A binder for this site on a DUF3598 domain-containing protein from Synechococcales has to satisfy two kinds of chemistry at once. The strands and loops of the site present acidic and basic side chains close to aromatic and aliphatic ones, so nonpolar surface must be covered without stranding a charge. The binder is a nanobody of 119 residues, numbered sequentially along the chain, as is the target. All structures and outcomes here are computed by a structure prediction model, not measured, and real binding may differ.

Target: MPSSNRRANLLDHNAGHWEGSFIRLDGQGLESERFGTRLHVQELDGQIEAALTYLNTGKVATMRFVDPPDLMTISPEGHWSLGPDKTGPWPAVMELCLVDGERRRRVVVRHGAERLESVVVVVEARPGVADPAPAQPLRAVLVEGDEAPASCSWQLTADLTLTTALERRFGDPLAVKLCWQPEPGRRLVIERGYGANGLPQAQPAVLARLDHLGPKPW

Starting design, the initial running best: QVQLAETGGGLVQPGGARTLSCAASESIDDFAMIGWYRQAPGKPRELVAEIEFDDYKRYGDSLKGRFTISRDNAANTVNLQMNNLAPEDTALYYCNAFDSNPARGKHYWGQGTQVTVSS

The predicted pose of the binder on its target:
Amino acid sequence: MPSSNRRANLLDHNAGHWEGSFIRLDGQGLESERFGTRLHVQELDGQIEAALTYLNTGKVATMRFVDPPDLMTISPEGHWSLGPDKTGPWPAVMELCLVDGERRRRVVVRHGAERLESVVVVVEARPGVADPAPAQPLRAVLVEGDEAPASCSWQLTADLTLTTALERRFGDPLAVKLCWQPEPGRRLVIERGYGANGLPQAQPAVLARLDHLGPKPW
Amino acid sequence: QVQLAETGGGLVQPGGARTLSCAASESIDDFAMIGWYRQAPGKPRELVAEIEFDDYKRYGDSLKGRFTISRDNAANTVNLQMNNLAPEDTALYYCNAFDSNPARGKHYWGQGTQVTVSS
Repeated sequence: MPSSNRRANLLDHNAGHWEGSFIRLDGQGLESERFGTRLHVQELDGQIEAALTYLNTGKVATMRFVDPPDLMTISPEGHWSLGPDKTGPWPAVMELCLVDGERRRRVVVRHGAERLESVVVVVEARPGVADPAPAQPLRAVLVEGDEAPASCSWQLTADLTLTTALERRFGDPLAVKLCWQPEPGRRLVIERGYGANGLPQAQPAVLARLDHLGPKPW
Repeated sequence: QVQLAETGGGLVQPGGARTLSCAASESIDDFAMIGWYRQAPGKPRELVAEIEFDDYKRYGDSLKGRFTISRDNAANTVNLQMNNLAPEDTALYYCNAFDSNPARGKHYWGQGTQVTVSS
């Protein structure tokens, strides 16, 4: 019972086929590579299987699990995050995904021991759905504003913002927040964080901010 | 439980070459990233080289193109070719892998293999 809604929430919103553009940014926010992807998420023999094909090489990365592990956060709307069981003086890799019907945005964020080293942006849509990737080359733009200490915001695409630390030190909290505005007046947010002890913070509410009443939902 | 085992360390003269190998108890294709770190006495551990599942490679800034990482799927190893070694390359070299399986979400480290460059 406790994980049954999580499994259904993941499959209901993420199962099936996705076509994507995988775009890698370096630690300065500059695009270093880009290629197409195909993803198939399905339930086979009681397991959830995600098979990601890298179209530039034909290689397939396959992940399988029976139930979504406790380390995976999954909202009722099918947004999800993955990351390590703990952080330490070694690299931390977090993956965050926001889903809006037939479109989704997925990022993979790598913090090295001392700094942000890489951000992968994957622009994904169901087959046949128009959702063009940003013009090549992508350059993340630092967004001016009041951020939490040691955090900065990067505008990754016109509608997608990443907030995280650019510099990192073991013993400091570490978090990644992804904000997607798939259409005017509507904002989706997911966050994953680790405390100073390197352990996951209490599962943050994955907030789909929806505004069906007016232009200023905030 | 994932285990990583490093081989290939030892004593080498300046200008020499050496290949380190990391063998994994599970398929190296099960990792989102796998590679090498090193730690010299009194210094912090630093990235040497890393290869991701898609063969994207990352090297530490101080290596100046002298080191090459490669994947050997048949042997199930990740290898580090080190050329033109200098005394400042003396360090304990560790294999590191990050598990792409969401059920584990975990870094694994080997015990390390010592490389010593001395005349």

## Design 1: F53I, D55Q and P102I

Per the model, F53I and D55Q in CDR2, with P102I in CDR3, probably lower affinity sharply. Originally, F53 lies against target Y54, K59, V60 and A61, with a backbone hydrogen bond to K59. Binder D55 forms a salt bridge with that lysine, and P102 rests on target M63 and L82. The variant has no reliable pose, and the lost ring, charge or proline could each be responsible.

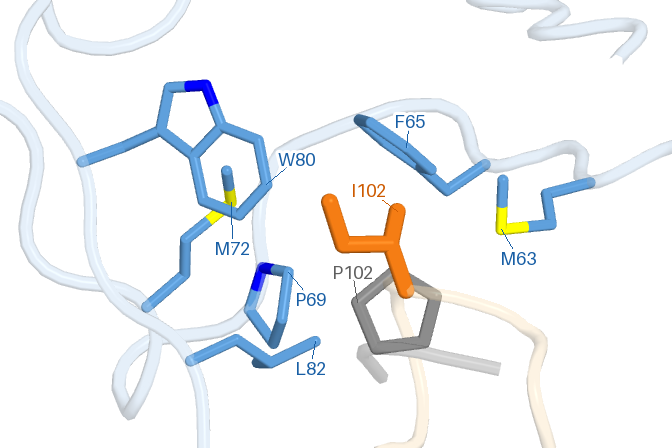
P102I near target M63, F65, P69 and L82, with the old side chain gray, the new one orange and target residues blue. Each close-up shows one of several predicted models, with close polar atoms joined by dashes; the description keeps to bonds found in a majority of the models.

## Design 2: F53W

Predicted binding, given F53W alone, drops steeply. The model cannot place this variant with confidence. Tryptophan is aromatic like phenylalanine but bulkier, which suggests that the space beside target Y54 and K59 to A61 is selective about shape.

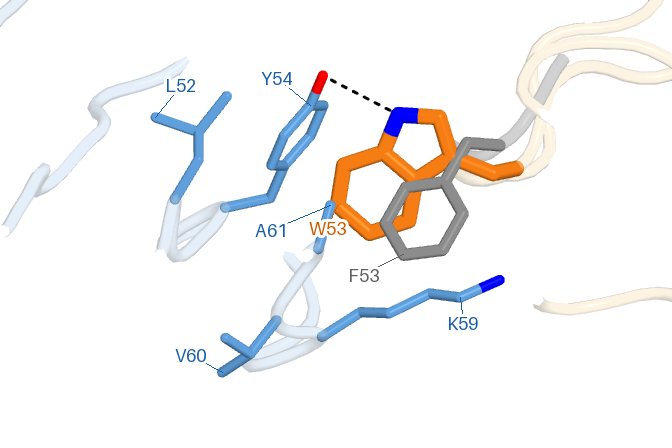
F53W beside target Y54, K59, V60 and A61.

## Design 3: E52Q and P102S

Introduced into the binder, E52Q in CDR2 and P102S give a predicted affinity that is severely compromised. Glutamine cannot keep the salt bridge from E52 to target R24, and serine offers little nonpolar surface to target M63 and L82. With no dependable pose, either explanation remains open.

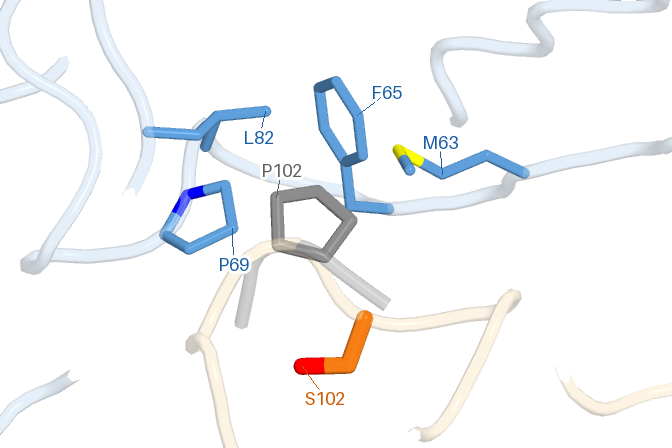
P102S among target M63, F65, P69 and L82.

## Design 4: F53Y and P102S

For the F53Y and P102S variant, we would expect binding to be far weaker than the running best's. Its placement is again uncertain. Tyrosine adds a hydroxyl to the ring beside target Y54, where it may lack room or a partner, but the serine could equally account for the loss.

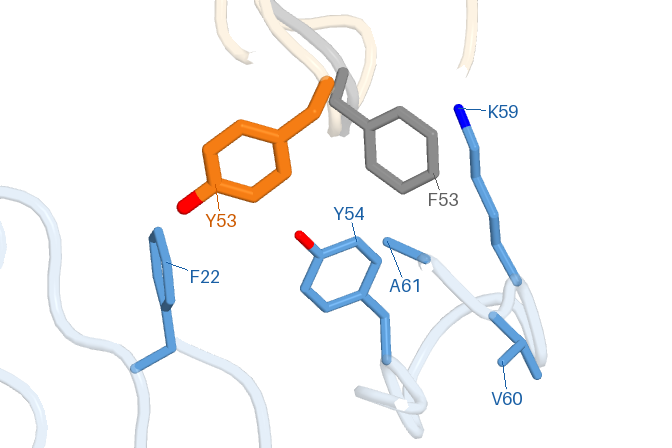
F53Y beside target F22, Y54, K59, V60 and A61.

## Design 5: R58K, A103E and H107F

The model indicates that R58K in CDR2, with A103E and H107F in CDR3, probably reduces affinity greatly. Binder R58 lies against target R110 despite their like charges, and A103 touches target P69. H107 rests on target W90 and hydrogen-bonds to the P91 backbone. A carboxylate beside nonpolar P69 is a plausible liability, though no convincing pose emerges to confirm it.

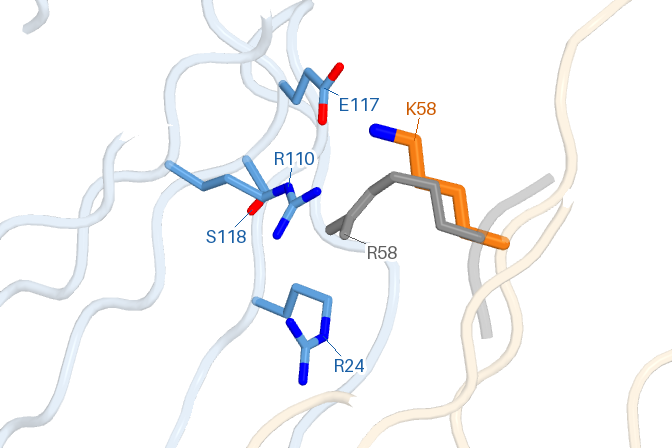
R58K near target R24, R110, E117 and S118.

## Design 6: F53L, D54E and Y56W

With F53L, D54E and Y56W, all in CDR2, computed binding falls sharply. Binder D54 normally pairs with target R24 and sits against target Y54, while Y56 covers target R24 and E33. Each replacement keeps the broad chemical class, yet the pose becomes unreliable, so this loop may depend on exact dimensions.

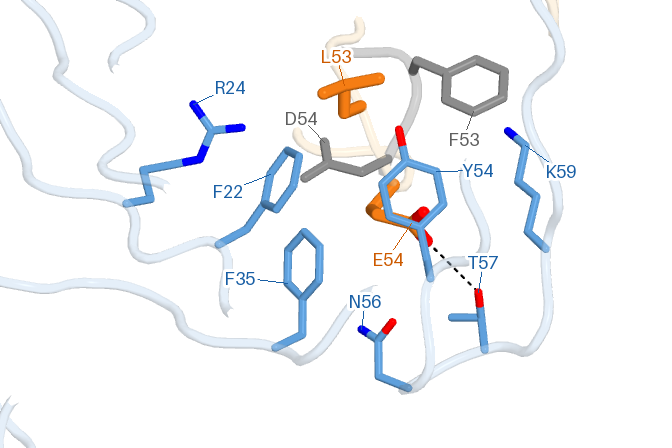
D54E and F53L near target R24, F35, Y54, N56 and K59.

## Design 7: F53P, D54E and Y56E

Together, F53P, D54E and Y56E leave predicted affinity badly compromised. Proline removes the ring and constrains a backbone that hydrogen-bonds to target K59, while E56 would bring another acid near target E33. These remain inferences, since the model settles on no pose.

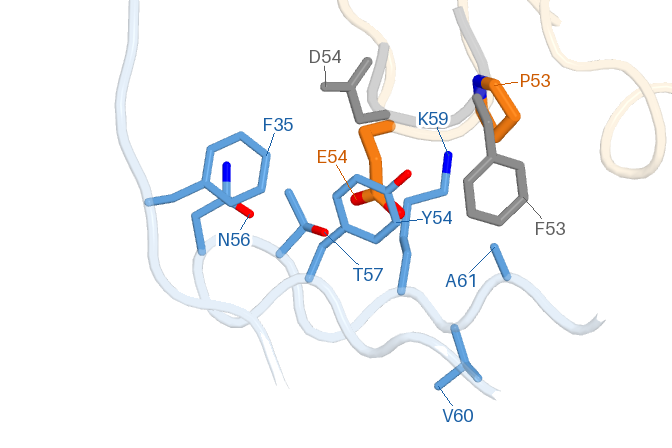
D54E and F53P, with the variant laid onto the earlier design's pose, near target F35, Y54, K59, V60 and A61.

## Design 8: M33F and H107F

For the variant with M33F in CDR1 and H107F, we would expect binding on par with the running best's. Where M33 only grazes target V93 and R110, F33 settles against V93. F107 lies on target W90 and P91 but lacks histidine's hydrogen bond to the P91 backbone, and binder D54 gains contact with target F35. Added packing may balance the lost bond. The starting design remains the running best.

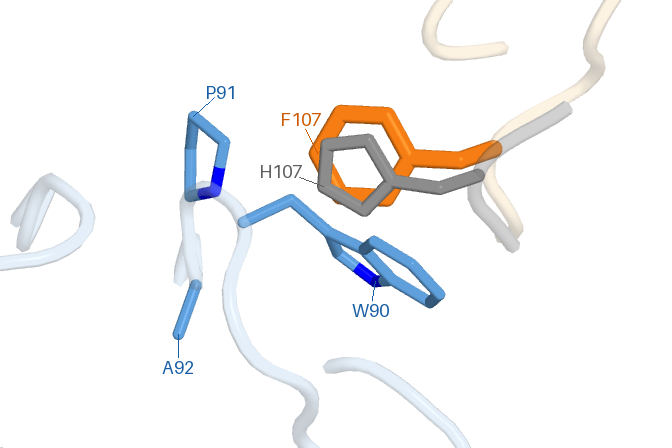
H107F beside target W90, P91 and A92.

## Design 9: M33F

Per the model, M33F alone probably boosts affinity. The rigid ring again meets target V93, apparently covering nonpolar surface that methionine hardly reaches. Comparison with design 8 implies that H107F cancels this benefit in that setting. M33F is carried forward.

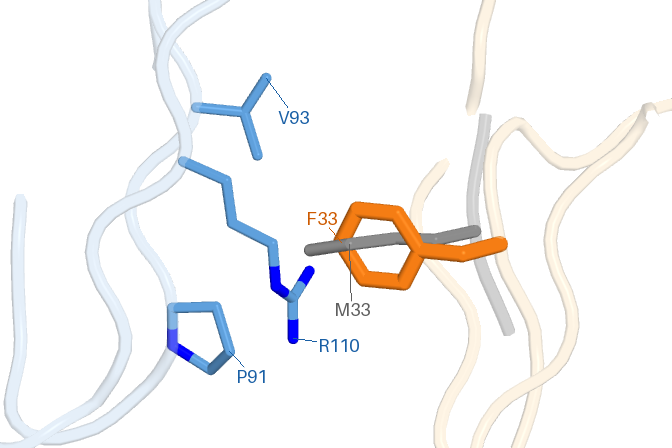
M33F near target P91, V93 and R110.

## Design 10: E52D and G105Y

Predicted binding, given E52D and the CDR3 substitution G105Y, rises greatly. The shorter D52 keeps the salt bridge to target R24. Whereas G105 only brushes target P84 and D85, Y105 lies against L71, L82, G83, P84 and V93 and hydrogen-bonds to the V93 backbone. Elsewhere, binder Y56 gains a hydrogen bond to target S32 and F98 meets V93, while R58 loses a hydrogen bond to target S118 and P102 leaves M63.

Filling a largely nonpolar space with tyrosine is the likelier explanation, although neither substitution is tested alone. Both enter the running best.

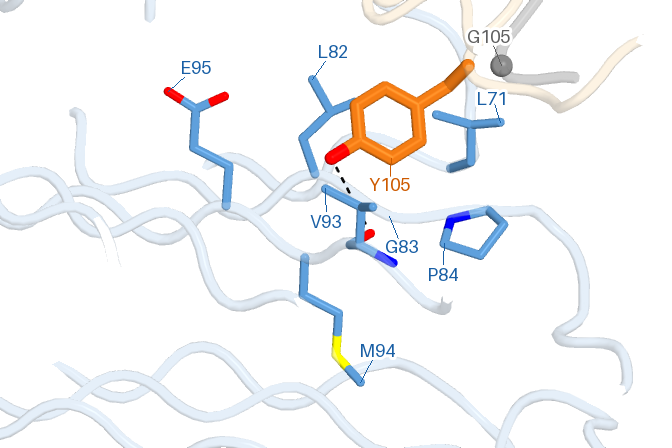
G105Y among target L71, L82, G83, P84, V93 and E95.

## Design 11: D55R, Y56F and F98M

Introduced into this binder, D55R, Y56F and the CDR3 substitution F98M give a much poorer predicted affinity. D55 has no persistent contact by this stage, but arginine there could be repelled by target K59. F56 cannot hydrogen-bond to target S32, and M98 removes a ring from target V93. No trustworthy pose is available to separate these effects.

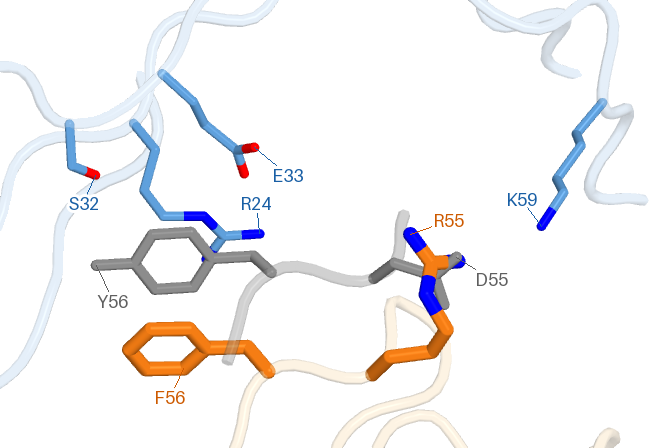
Y56F and D55R near target R24, S32, E33 and K59.

## Design 12: F98Y and P102I

For the F98Y and P102I variant, we would expect much weaker binding than the running best's. Locally, little seems amiss: Y98 still meets target V93, I102 adds target M63 to proline's contacts with F65, P69 and L82, and R58 regains its bond to S118. However, binder N101 loses its hydrogen bond to the target R64 backbone, and Y105 loses both its packing and its hydrogen bond at V93. Either the added hydroxyl or the loss of proline's rigidity may displace CDR3.

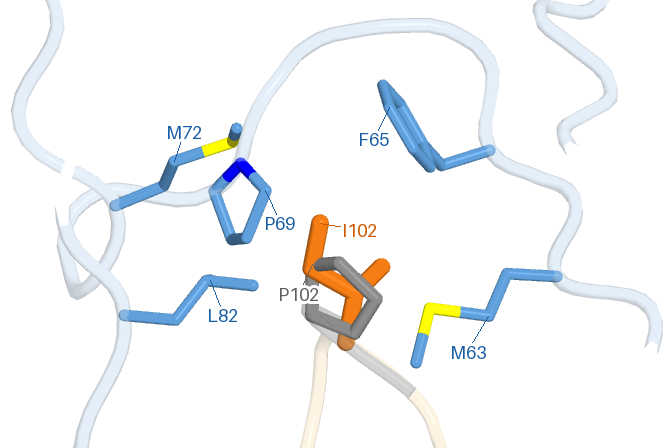
P102I among target M63, F65, P69, M72 and L82.

## Design 13: I28L, D52E and H107F

According to the model, I28L in CDR1, with D52E and H107F, probably raises affinity. Position 28 has no lasting target contact before or after. The restored, longer E52 lies against target R24 and forms salt bridges with both R24 and R110. F107 trades histidine's W90 contact and backbone hydrogen bond for packing along target P91, A92 and V93.

Binder F33 shifts from V93 to R110, which R58 no longer lies against. Binder D54 exchanges contact with target F35 for a hydrogen bond to N56, and framework P44 reaches target E114. Given design 8, any benefit from F107 probably depends on its surroundings. All three substitutions are carried forward, with none individually credited.

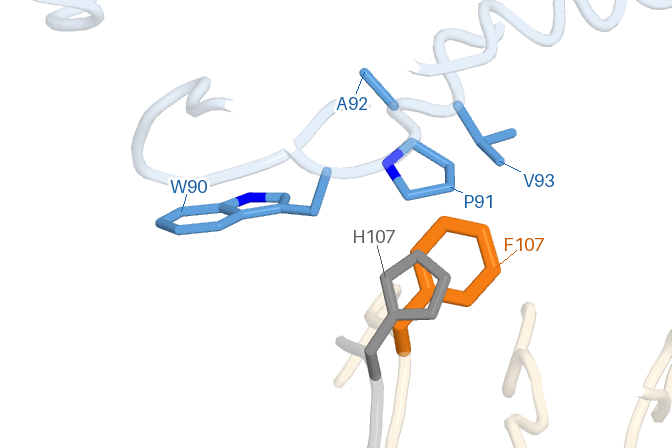
H107F beside target W90, P91, A92 and V93.

## Design 14: R58K

Computed binding, given R58K alone, stays about level. Lysine hydrogen-bonds to target S118 but keeps a positive charge near target R110, so the electrostatics probably change little. This also makes R58K a less likely cause of the loss in design 5. The running best retains R58.

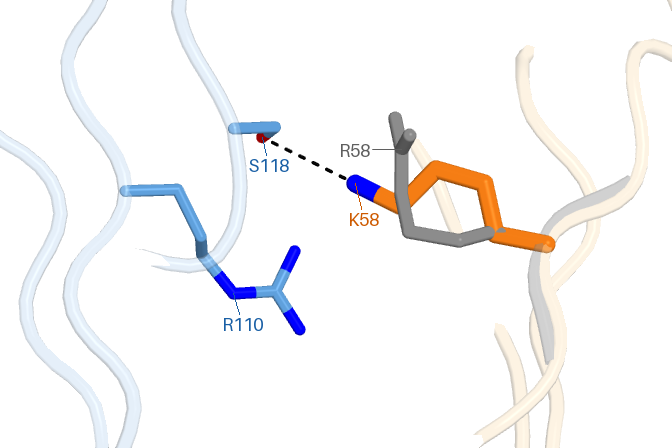
R58K near target R110 and S118.

## Design 15: E50K

Introduced into CDR2, E50K gives a predicted affinity that is roughly conserved. The salt bridge from E50 to target R110 gives way to a like-charge encounter, but K50 pairs with target E117, which framework Y37 now also touches. With oppositely charged partners nearby, one salt bridge apparently replaces the other. The running best retains E50.

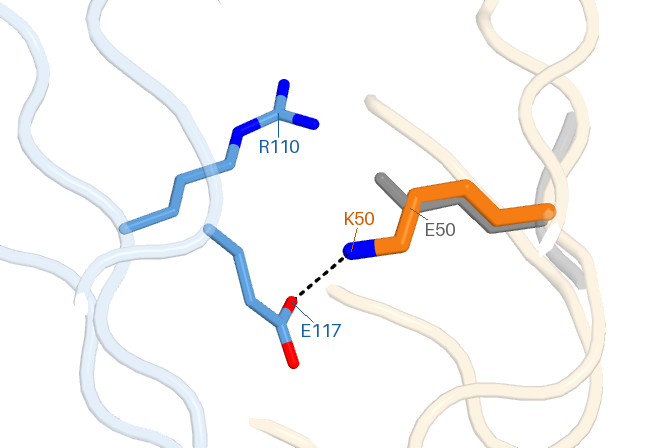
E50K near target R110 and E117.

## What the predictions favor

The best overall is design 13, which carries I28L, M33F, G105Y and H107F. It has a confidently modelled interface and is predicted to bind far better than the starting design.

Final design: QVQLAETGGGLVQPGGARTLSCAASESLDDFAFIGWYRQAPGKPRELVAEIEFDDYKRYGDSLKGRFTISRDNAANTVNLQMNNLAPEDTALYYCNAFDSNPARYKFYWGQGTQVTVSS

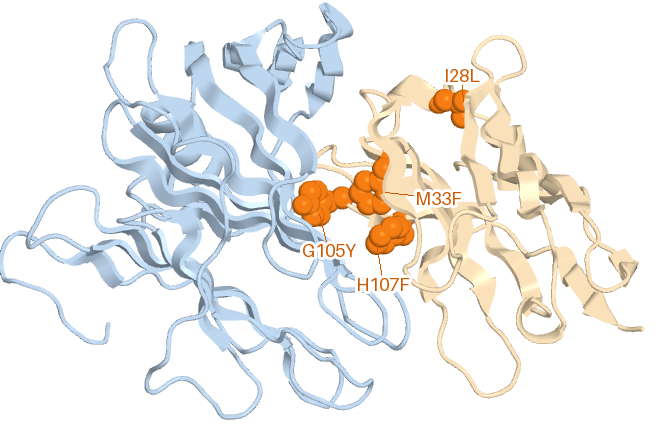
The final complex, with the target pale blue, the binder pale orange and side chains that differ from the start shown as orange spheres.

On the charged side of the site, the predictions favor an acid at binder position 52, where glutamate reaches target R24 and R110, supported by D54 against R24 and Y56 across R24, S32 and E33. Position 53 favors phenylalanine against target Y54 and K59 to A61. Every design replacing it fares poorly, though only tryptophan is tested alone. Position 50 accepts glutamate or lysine, and position 58 either arginine or lysine.

On the nonpolar side, they favor aromatic coverage of target L82 and P91 to V93 by Y105, F98 and, in the final setting, F107. Phenylalanine at position 33, near target V93 and R110, is the only substitution shown to help by itself. P102 is best kept against target M63, F65 and L82, although it is only ever replaced alongside other residues. The changes to avoid, on this computed evidence, are enlarging F53 and making combined substitutions that reshape CDR2, neutralize position 52 or loosen CDR3's hold on target R64 and V93.